The target is a bacterial KfrA N-terminal DNA-binding domain-containing protein.

Target sequence: MACAALSRLDVKRARDSLVTQGQHPSIDELCIALGNVGSKTTIHRYLKELEEEEGAALARTGSLSDTIQDLSSAGGALG

Starting antibody Fv, numbered sequentially along each chain: VH: EVQLVQSGAEVKKPGESLKISCKGSGYTFTNRDIGWVRQMPGKGLEWMGDIDTGNSDTYYSEKFKVQVTISADKSISTAYLQWSSLKASDTAMYYCARETSFTPNGLAYWGQGTLVTVSS VL: DIVMTQTPLSLSVTPGQPASISCRSSQSLFDSNIGNLLHWYLQKPGQSPQLLIYEASNRLEGVPDRFSGSGSGTDFTLKISRVEAEDVGVYYCMQSHDILYTFGQGTKVEIK

Backbone model:
Amino acid sequence: MACAALSRLDVKRARDSLVTQGQHPSIDELCIALGNVGSKTTIHRYLKELEEEEGAALARTGSLSDTIQDLSSAGGALG
Amino acid sequence: EVQLVQSGAEVKKPGESLKISCKGSGYTFTNRDIGWVRQMPGKGLEWMGDIDTGNSDTYYSEKFKVQVTISADKSISTAYLQWSSLKASDTAMYYCARETSFTPNGLAYWGQGTLVTVSS
Amino acid sequence: DIVMTQTPLSLSVTPGQPASISCRSSQSLFDSNIGNLLHWYLQKPGQSPQLLIYEASNRLEGVPDRFSGSGSGTDFTLKISRVEAEDVGVYYCMQSHDILYTFGQGTKVEIK
């Protein structure tokens, strides 16, 4: 019935679609976008996992930016 | 009417296996997670873990992760909590509970509890 | 795991008087998609637990309006404006913000 209907990719796509449309991806809006299939607990856990992955990716980007800043600001003279 | 009916009380010895059950009715079983909560005699509530009955994903408290197995048989709308080898420290009341539709893991429906006594 | 700390652990109340229970978490329970994932339960003597308040401040249907929840982030409060005999039991806060959930230790409420 709903055994394999909800996946992490489904939740990611629904969230990204709402954001693209300028909407806040609340849990209620996500449930509607997913056709009211799956539990809110599963949706929430998948969002947490996605946010952790995206936060880790952003932190790596920030770390690279810090490295570039260190190279360019070694005397403060570069500005 | 949503109901969760648990299997009856158990008296066991250390080292024995056990599988207790929680049968859900009055709703579409695969649409809601079932969780398990332990209450040791005279103690508070401890979340053990849960199962998404639709996709069989399980999550466990770190305390219980290697001690129990949570499963479900959707053909008979039943969730299970299982030990391969019971200890005296497993003596407790065990509740199953079903989440609400409106918030993650708001447990609004509870079974009557299964008392498990493990003694030599 | 997120640690949930309740105070007091025991409370003795004269009938008709207010009661207040605090729950503090080791991490913020706010989720930008849902709100504050903090729930309150009551376990009456000899009974299974029952949900009273979800997402910090929302009463479950059928719960008397003398129960109210408030707070955000890491600090939450359950208040009973006038305690009645049927309110006796142990109150638990519970977080579902993390993917692994935790209960507070419980607050036993008794009538003097």
């Amino acid at each position: 019935m709903a055994c394999a209907a909800l996946s992490r990719l489904d939740v990611k796509r629904a969230r990204d679609s709402l954001v693209t449309q300028g909407q806040h991806p609340s849990i209620d809006e996500l449930c509607i976008a997913l056709g009211n299939v799956g539990s809110k607990t599963t949706i929430h856990r998948y969002l947490k996992e996605l946010e952790e992955e995206e936060g880790a990716a952003l932190a790596r980007t920030g770390s690279l930016s810090d490295t570039i800043q260190d190279l360019s600001s070694a005397g403060g003279a570069l500005g | 009417e949503v109901q969760l009916v648990q299997s009856g009380a158990e008296v066991k010895k250390p080292g024995e296996s056990l599988k207790i059950s929680c049968k859900g009715s009055g709703y579409t079983f695969t649409n809601r997670d079932i969780g398990w909560v332990r209450q040791m005699p005279g103690k508070g509530l401890e979340w053990m873990g849960d199962i998404d009955t639709g996709n069989s994903d399980t999550y466990y408290s770190e305390k219980f992760k290697v001690q129990v197995t949570i499963s479900a048989d959707k053909s008979i709308s039943t969730a299970y909590l299982q030990w391969s080898s019971l200890k005296a420290s497993d003596t407790a009341m065990y509740y199953c509970a079903r989440e609400t539709s409106f918030t993650p893991n708001g447990l609004a429906y509870w079974g009557q509890g299964t008392l498990v006594t493990v003694s030599s | 795991d997120i640690v949930m700390t309740q105070t007091p652990l025991s409370l003795s109340v004269t009938p008709g008087q207010p009661a207040s229970i605090s729950c503090r978490s080791s991490q913020s329970l706010f989720d930008s998609n849902i709100g504050n994932l903090l729930h309150w339960y009551l376990q009456k003597p000899g009974q299974s637990p029952q949900l009273l308040i979800y997402e910090a401040s929302n009463r479950l249907e059928g719960v008397p309006d003398r129960f109210s929840g408030s707070g955000s982030g890491t600090d939450f409060t359950l208040k009973i404006s006038r305690v009645e005999a049927e309110d006796v039991g142990v109150y638990y806060c519970m977080q579902s913000h993390d993917i692994l959930y935790t209960f507070g230790q419980g607050t036993k409420v008794e009538i003097k």

All structures and changes in binding described here are predictions, not measurements.

## Heavy Asn31 and Ser101

What happens on mutating heavy Asn31 to Tyr and heavy Ser101 to Gly?

The variant is predicted to bind far worse than the starting design, which remains the baseline. Heavy Asn31 only grazes the target, while the backbone of heavy Ser101 hydrogen-bonds to target Lys40. The variant cannot be placed reliably, so its contacts are unknown. Tyrosine might crowd the interface, or glycine might loosen CDR-H3.

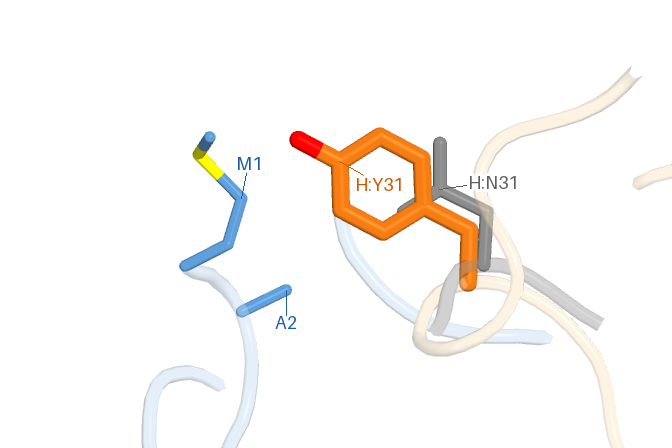
Heavy Asn31 to Tyr is overlaid on the baseline pose near target Met1 and Ala2, with the old side chain gray, the new one orange and target residues blue. Dashes in these pictures mark polar contacts in a single prediction; the description keeps to bonds found in a majority of the models.

## Heavy Pro104 and light Asn33

How does the design respond to heavy Pro104 to His with light Asn33 to His?

The pair is predicted to be harmless but no help, and is not kept. Heavy His104 gains hydrogen bonds to target Asp28 and Lys40, though it loses proline's packing against target His44. Light His33 preserves the bonds to the target backbone at Pro25 and Ile27 and adds one to target Glu51. Hydrogen bonds lost by heavy Glu99 and Phe102 may offset these gains.

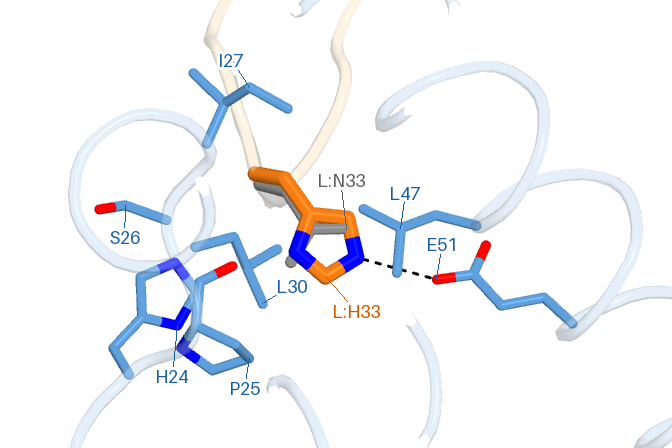
Light Asn33 to His is shown with target Pro25, Ile27, Leu47 and Glu51.

## Heavy Thr30 and Glu99

What is the effect of heavy Thr30 to Tyr with heavy Glu99 to Gln?

The variant is about level by the score, so the baseline stands. Heavy position 30 only brushes the target with either residue. Heavy Gln99 keeps the hydrogen bond to target Thr41 and drops the one to target Ser39, suggesting that a neutral polar group can serve here.

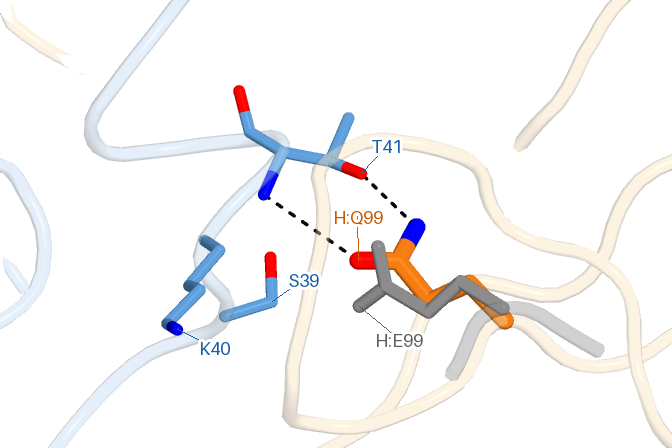
Heavy Glu99 to Gln appears beside target Ser39, Lys40 and Thr41.

## Heavy Ser101 and light Tyr101

How do heavy Ser101 to Val and light Tyr101 to Leu fare together?

This variant is predicted to bind better and becomes the baseline. Heavy Val101 retains the backbone hydrogen bond to target Lys40, and heavy Asn105 now rests against target Thr41. In CDR-L3, however, leucine gives up tyrosine's hydrogen bond and packing with target Arg45, and other contacts disappear too. The contacts do not explain the improvement, and neither mutation can be credited alone.

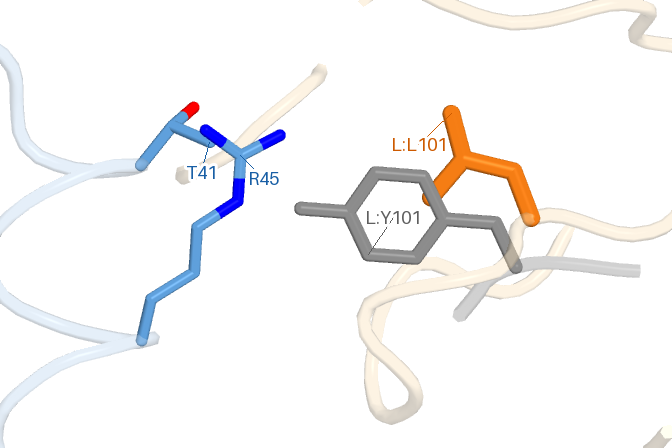
Light Tyr101 to Leu is shown near target Thr41 and Arg45.

## Light Ser32

Does mutating light Ser32 to Thr make a difference?

Predicted binding is essentially unchanged, and serine stays. Both residues hydrogen-bond to target His24 through the CDR-L1 backbone, which probably explains why an extra methyl group on the side chain matters little.

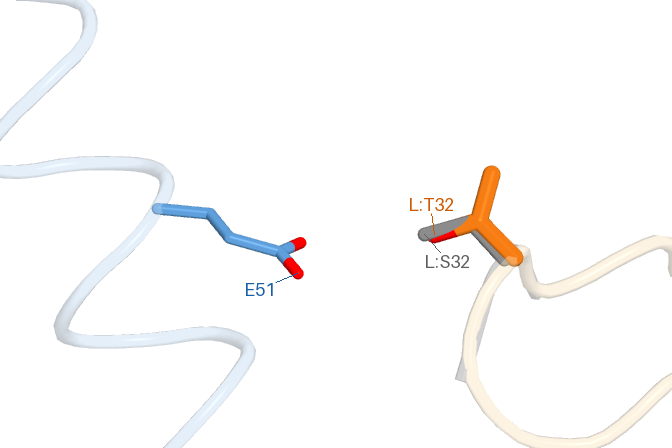
Light Ser32 to Thr is drawn with target Glu51.

## Heavy Thr103 and Pro104

What follows from heavy Thr103 to Tyr and heavy Pro104 to Glu?

The pair is predicted to be very harmful and is dropped. In the baseline, heavy Thr103 skims target Lys40, and heavy Pro104 lies against target Lys40 and His44. No dependable pose emerges for the variant. Histidine was tolerated at heavy 104 earlier, so losing proline is unlikely to be the whole cause. Glutamate may be repelled by target Asp28, or the bulky tyrosine may not fit.

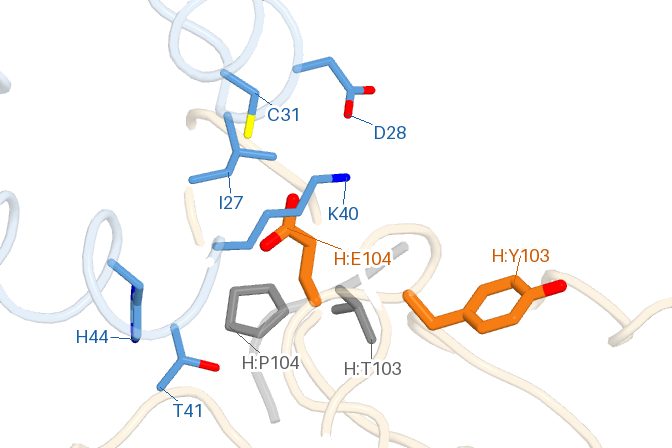
Heavy Thr103 to Tyr and Pro104 to Glu are overlaid on the baseline pose near target Asp28, Lys40 and His44.

## Heavy Tyr59 and Asn105

Where do heavy Tyr59 to Trp and heavy Asn105 to Gln leave the design?

It is superior by the score, and both mutations enter the baseline. Heavy Trp59 in CDR-H2 lies against target Arg45, as tyrosine did, and heavy Gln105 keeps the backbone hydrogen bond and packing with target Thr41. The larger side chains may fill the space more snugly, but some contacts are lost elsewhere and the source of the gain is unclear.

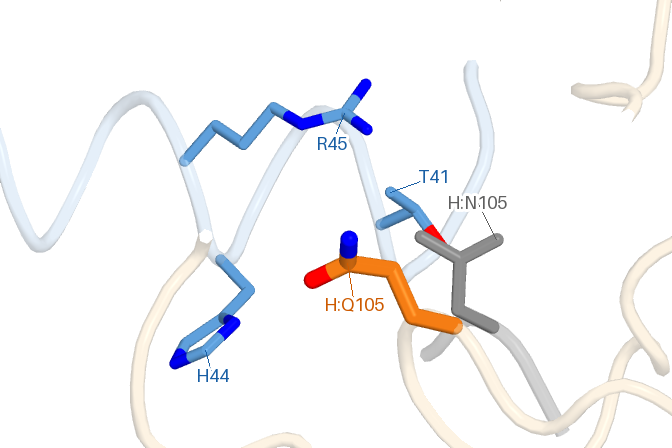
Heavy Asn105 to Gln appears with target Thr41, His44 and Arg45.

## Heavy Phe102 and Gln105

What comes of heavy Phe102 to Ser together with heavy Gln105 to Trp?

The variant is predicted to bind worse and is set aside. Heavy Trp105 maintains the contacts with target Thr41, but heavy Ser102 loses the backbone hydrogen bond to target Lys40. Light Asn33 also lets go of target Pro25 and Leu47. Redistributing bulk within CDR-H3 may disturb both chains' fit by more than new contacts from heavy Asp33 can repay.

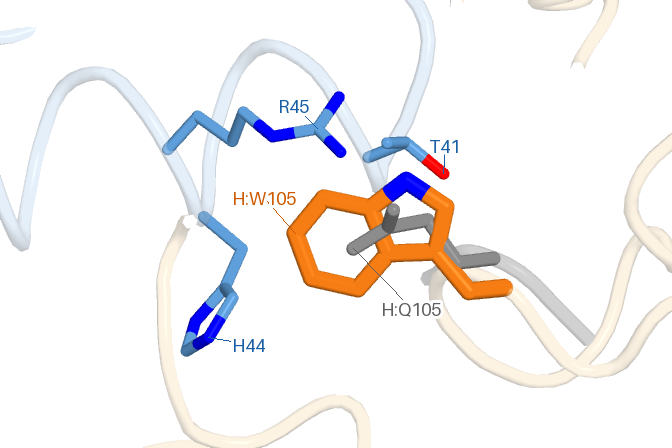
Heavy Gln105 to Trp is shown beside target Thr41, His44 and Arg45.

## Light Ser96 and Ile99

How do light Ser96 to Thr and light Ile99 to Asp affect predicted binding?

The variant is far inferior by the score, and the baseline holds. Light position 96 has only glancing contact with target His44 either way. Light Ile99 packs against target Arg45, whereas aspartate hardly reaches it despite the complementary charge. Heavy Asp33 also loses its salt bridge to that arginine. A weaker hold on target Arg45 is a plausible cause.

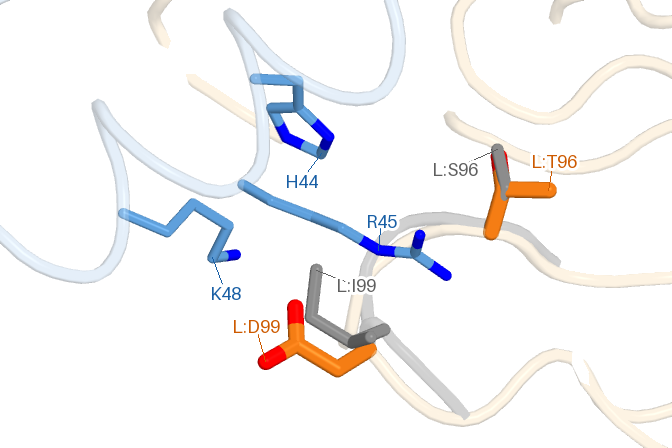
Light Ser96 to Thr and Ile99 to Asp are drawn with target His44, Arg45 and Lys48.

## Heavy Asp33 and light Phe30

What results from heavy Asp33 to Gly and light Phe30 to Gly?

These mutations are predicted to be harmful and are not carried forward. Glycine removes the salt bridge from heavy Asp33 in CDR-H1 to target Arg45, a likely cost. Light position 30 has no lasting target contact before or after, although the phenylalanine could help shape CDR-L1.

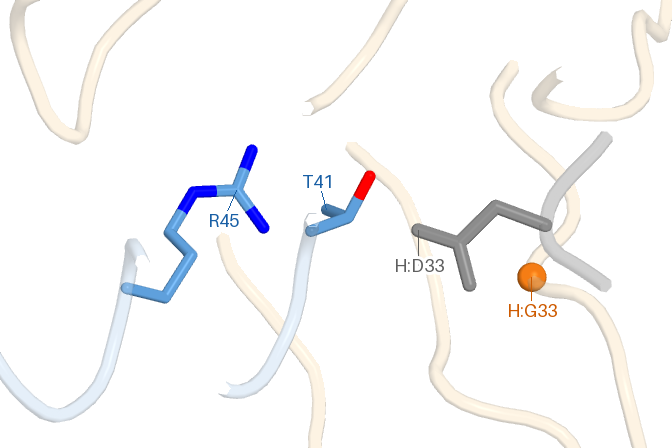
Heavy Asp33 to Gly is shown near target Thr41 and Arg45.

## Heavy Arg32 and Trp59

How does a variant with heavy Arg32 to Lys and heavy Trp59 to Gln compare?

It is inferior by the score, leaving the baseline in place. Heavy Lys32 loses arginine's faint contact with target Ser39, and heavy Gln59 only grazes target Arg45, where tryptophan packs. An aromatic ring offers arginine a broad, electron-rich face that glutamine probably cannot replace.

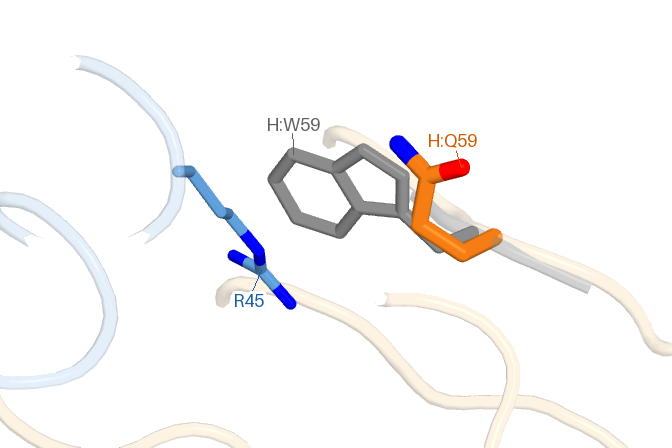
Heavy Trp59 to Gln appears next to target Arg45.

## Heavy Arg32

What does heavy Arg32 to Gly do on its own?

The mutation is predicted to be helpful and joins the baseline. Neither residue makes much contact with the target, but the pose shifts. Neighbouring heavy Asn31 now hydrogen-bonds to the target backbone at Asn36 and Gly38 and packs against target Val37. Meanwhile, heavy Pro104 loses its packing and heavy Gln105 its backbone bond to target Thr41. A small, flexible residue may let CDR-H1 settle against this target loop in a way that arginine or lysine does not.

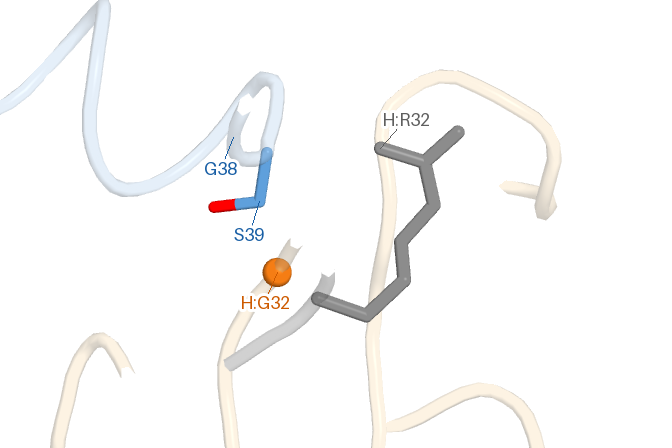
Heavy Arg32 to Gly is shown near target Gly38 and Ser39, with the old binder overlaid on the new pose.

## Heavy Gly54 and Asp57

What happens with heavy Gly54 to Asn and heavy Asp57 to Glu?

Binding is predicted to be worse, so neither is kept. Heavy Asn54 adds a hydrogen bond to the backbone of target Leu6, and heavy Glu57 keeps the bond to target Tyr46 while adding packing. Elsewhere the changes are mixed, with heavy Asn31, Asp33 and Asp50 each losing a contact. The larger residues may unsettle their neighbours, but the contacts give no clear explanation.

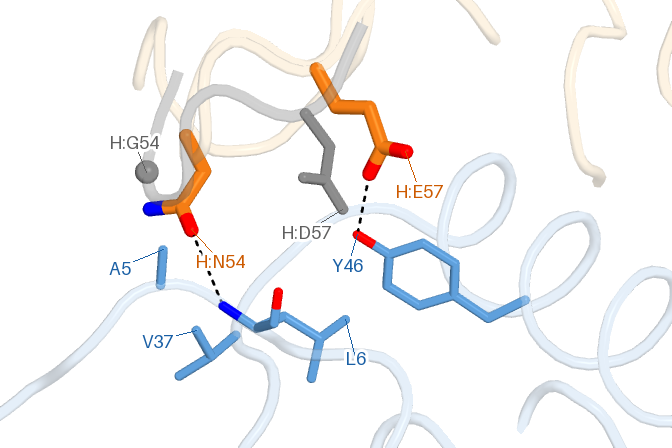
Heavy Gly54 to Asn and Asp57 to Glu appear with target Ala5, Leu6, Val37 and Tyr46.

## Heavy Asp57

How does the design take heavy Asp57 to Pro?

Proline is predicted to be harmful, and aspartate stays. The hydrogen bond from heavy Asp57 to target Tyr46 disappears, as does the one from heavy Asn55. Proline has no polar side chain to offer the tyrosine hydroxyl, and its rigid ring may also reshape CDR-H2.

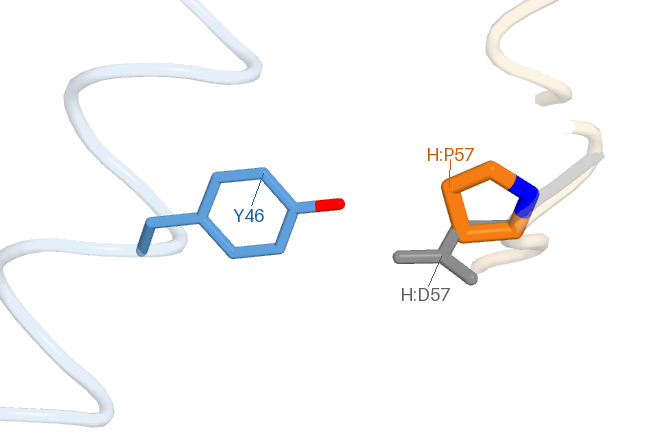
Heavy Asp57 to Pro is drawn beside target Tyr46.

## Heavy Trp59 and light Ile34

What is the outcome of heavy Trp59 to Tyr with light Ile34 to Asp?

The variant is predicted to bind far worse and is discarded. In the baseline, heavy Trp59 covers target Thr42, Arg45 and Tyr46 and hydrogen-bonds to target Glu49, while light Ile34 sits against target Ile27 and His44. The variant adopts a different pose, with heavy Tyr59 at target Ile27 and light Asp34 bonding to target Thr42 and Arg45. Since earlier baselines accommodate heavy Tyr59, placing a charge at a nonpolar contact is the likelier cause, though it is not tested alone.

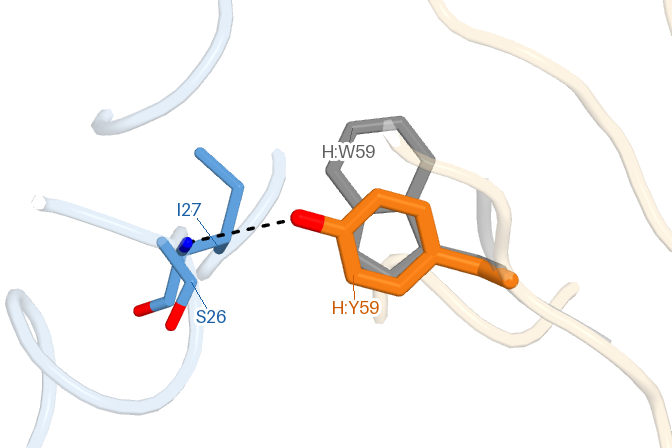
Heavy Trp59 to Tyr is shown near target Ser26 and Ile27, with the old binder overlaid on the new pose.

## What the target asks of a binder

The best design carries heavy Arg32 to Gly, Tyr59 to Trp, Ser101 to Val and Asn105 to Gln, plus light Tyr101 to Leu. It is predicted to bind far better than the start, with a confidently modelled interface.

Its sequence: VH: EVQLVQSGAEVKKPGESLKISCKGSGYTFTNGDIGWVRQMPGKGLEWMGDIDTGNSDTWYSEKFKVQVTISADKSISTAYLQWSSLKASDTAMYYCARETVFTPQGLAYWGQGTLVTVSS VL: DIVMTQTPLSLSVTPGQPASISCRSSQSLFDSNIGNLLHWYLQKPGQSPQLLIYEASNRLEGVPDRFSGSGSGTDFTLKISRVEAEDVGVYYCMQSHDILLTFGQGTKVEIK

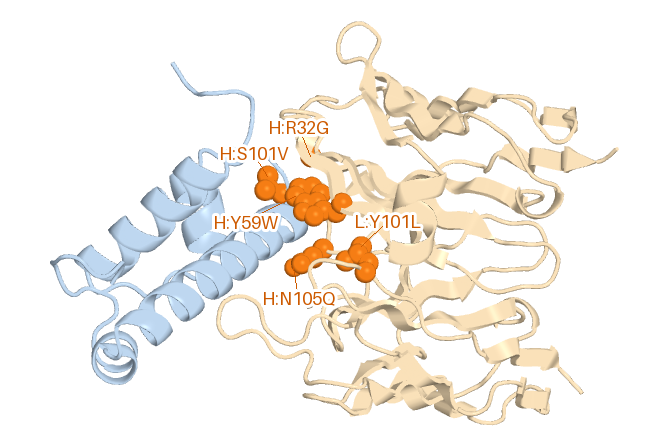
The whole complex shows the target in pale blue, the binder in pale orange and the side chains that differ from the start as orange spheres.

The predictions favor surrounding target Arg45 with both charge and packing: acids at heavy 33 and 50, a large aromatic at heavy 59 and a hydrophobic residue at light 99. On the same helix, target Tyr46 suits short hydrogen-bonding partners at heavy 55 and 57. Target Thr41 suits polar residues at heavy 99 and 105.

For the target loop from Asn36 to Ser39, the predictions favor glycine at heavy 32, with heavy Asn31 bonding to the target backbone and heavy Val101 and Phe102 packing alongside. Nonpolar side chains at light 34 and 37 cover target His44, while light 32 and 33 bond through their backbones and tolerate some variation.

Changes to avoid include proline at heavy 57 and, on the evidence of paired mutations only, acids at light 34, light 99 or heavy 104, glycine at heavy 33 or 101, and loss of the aromatic ring at heavy 59 or 102.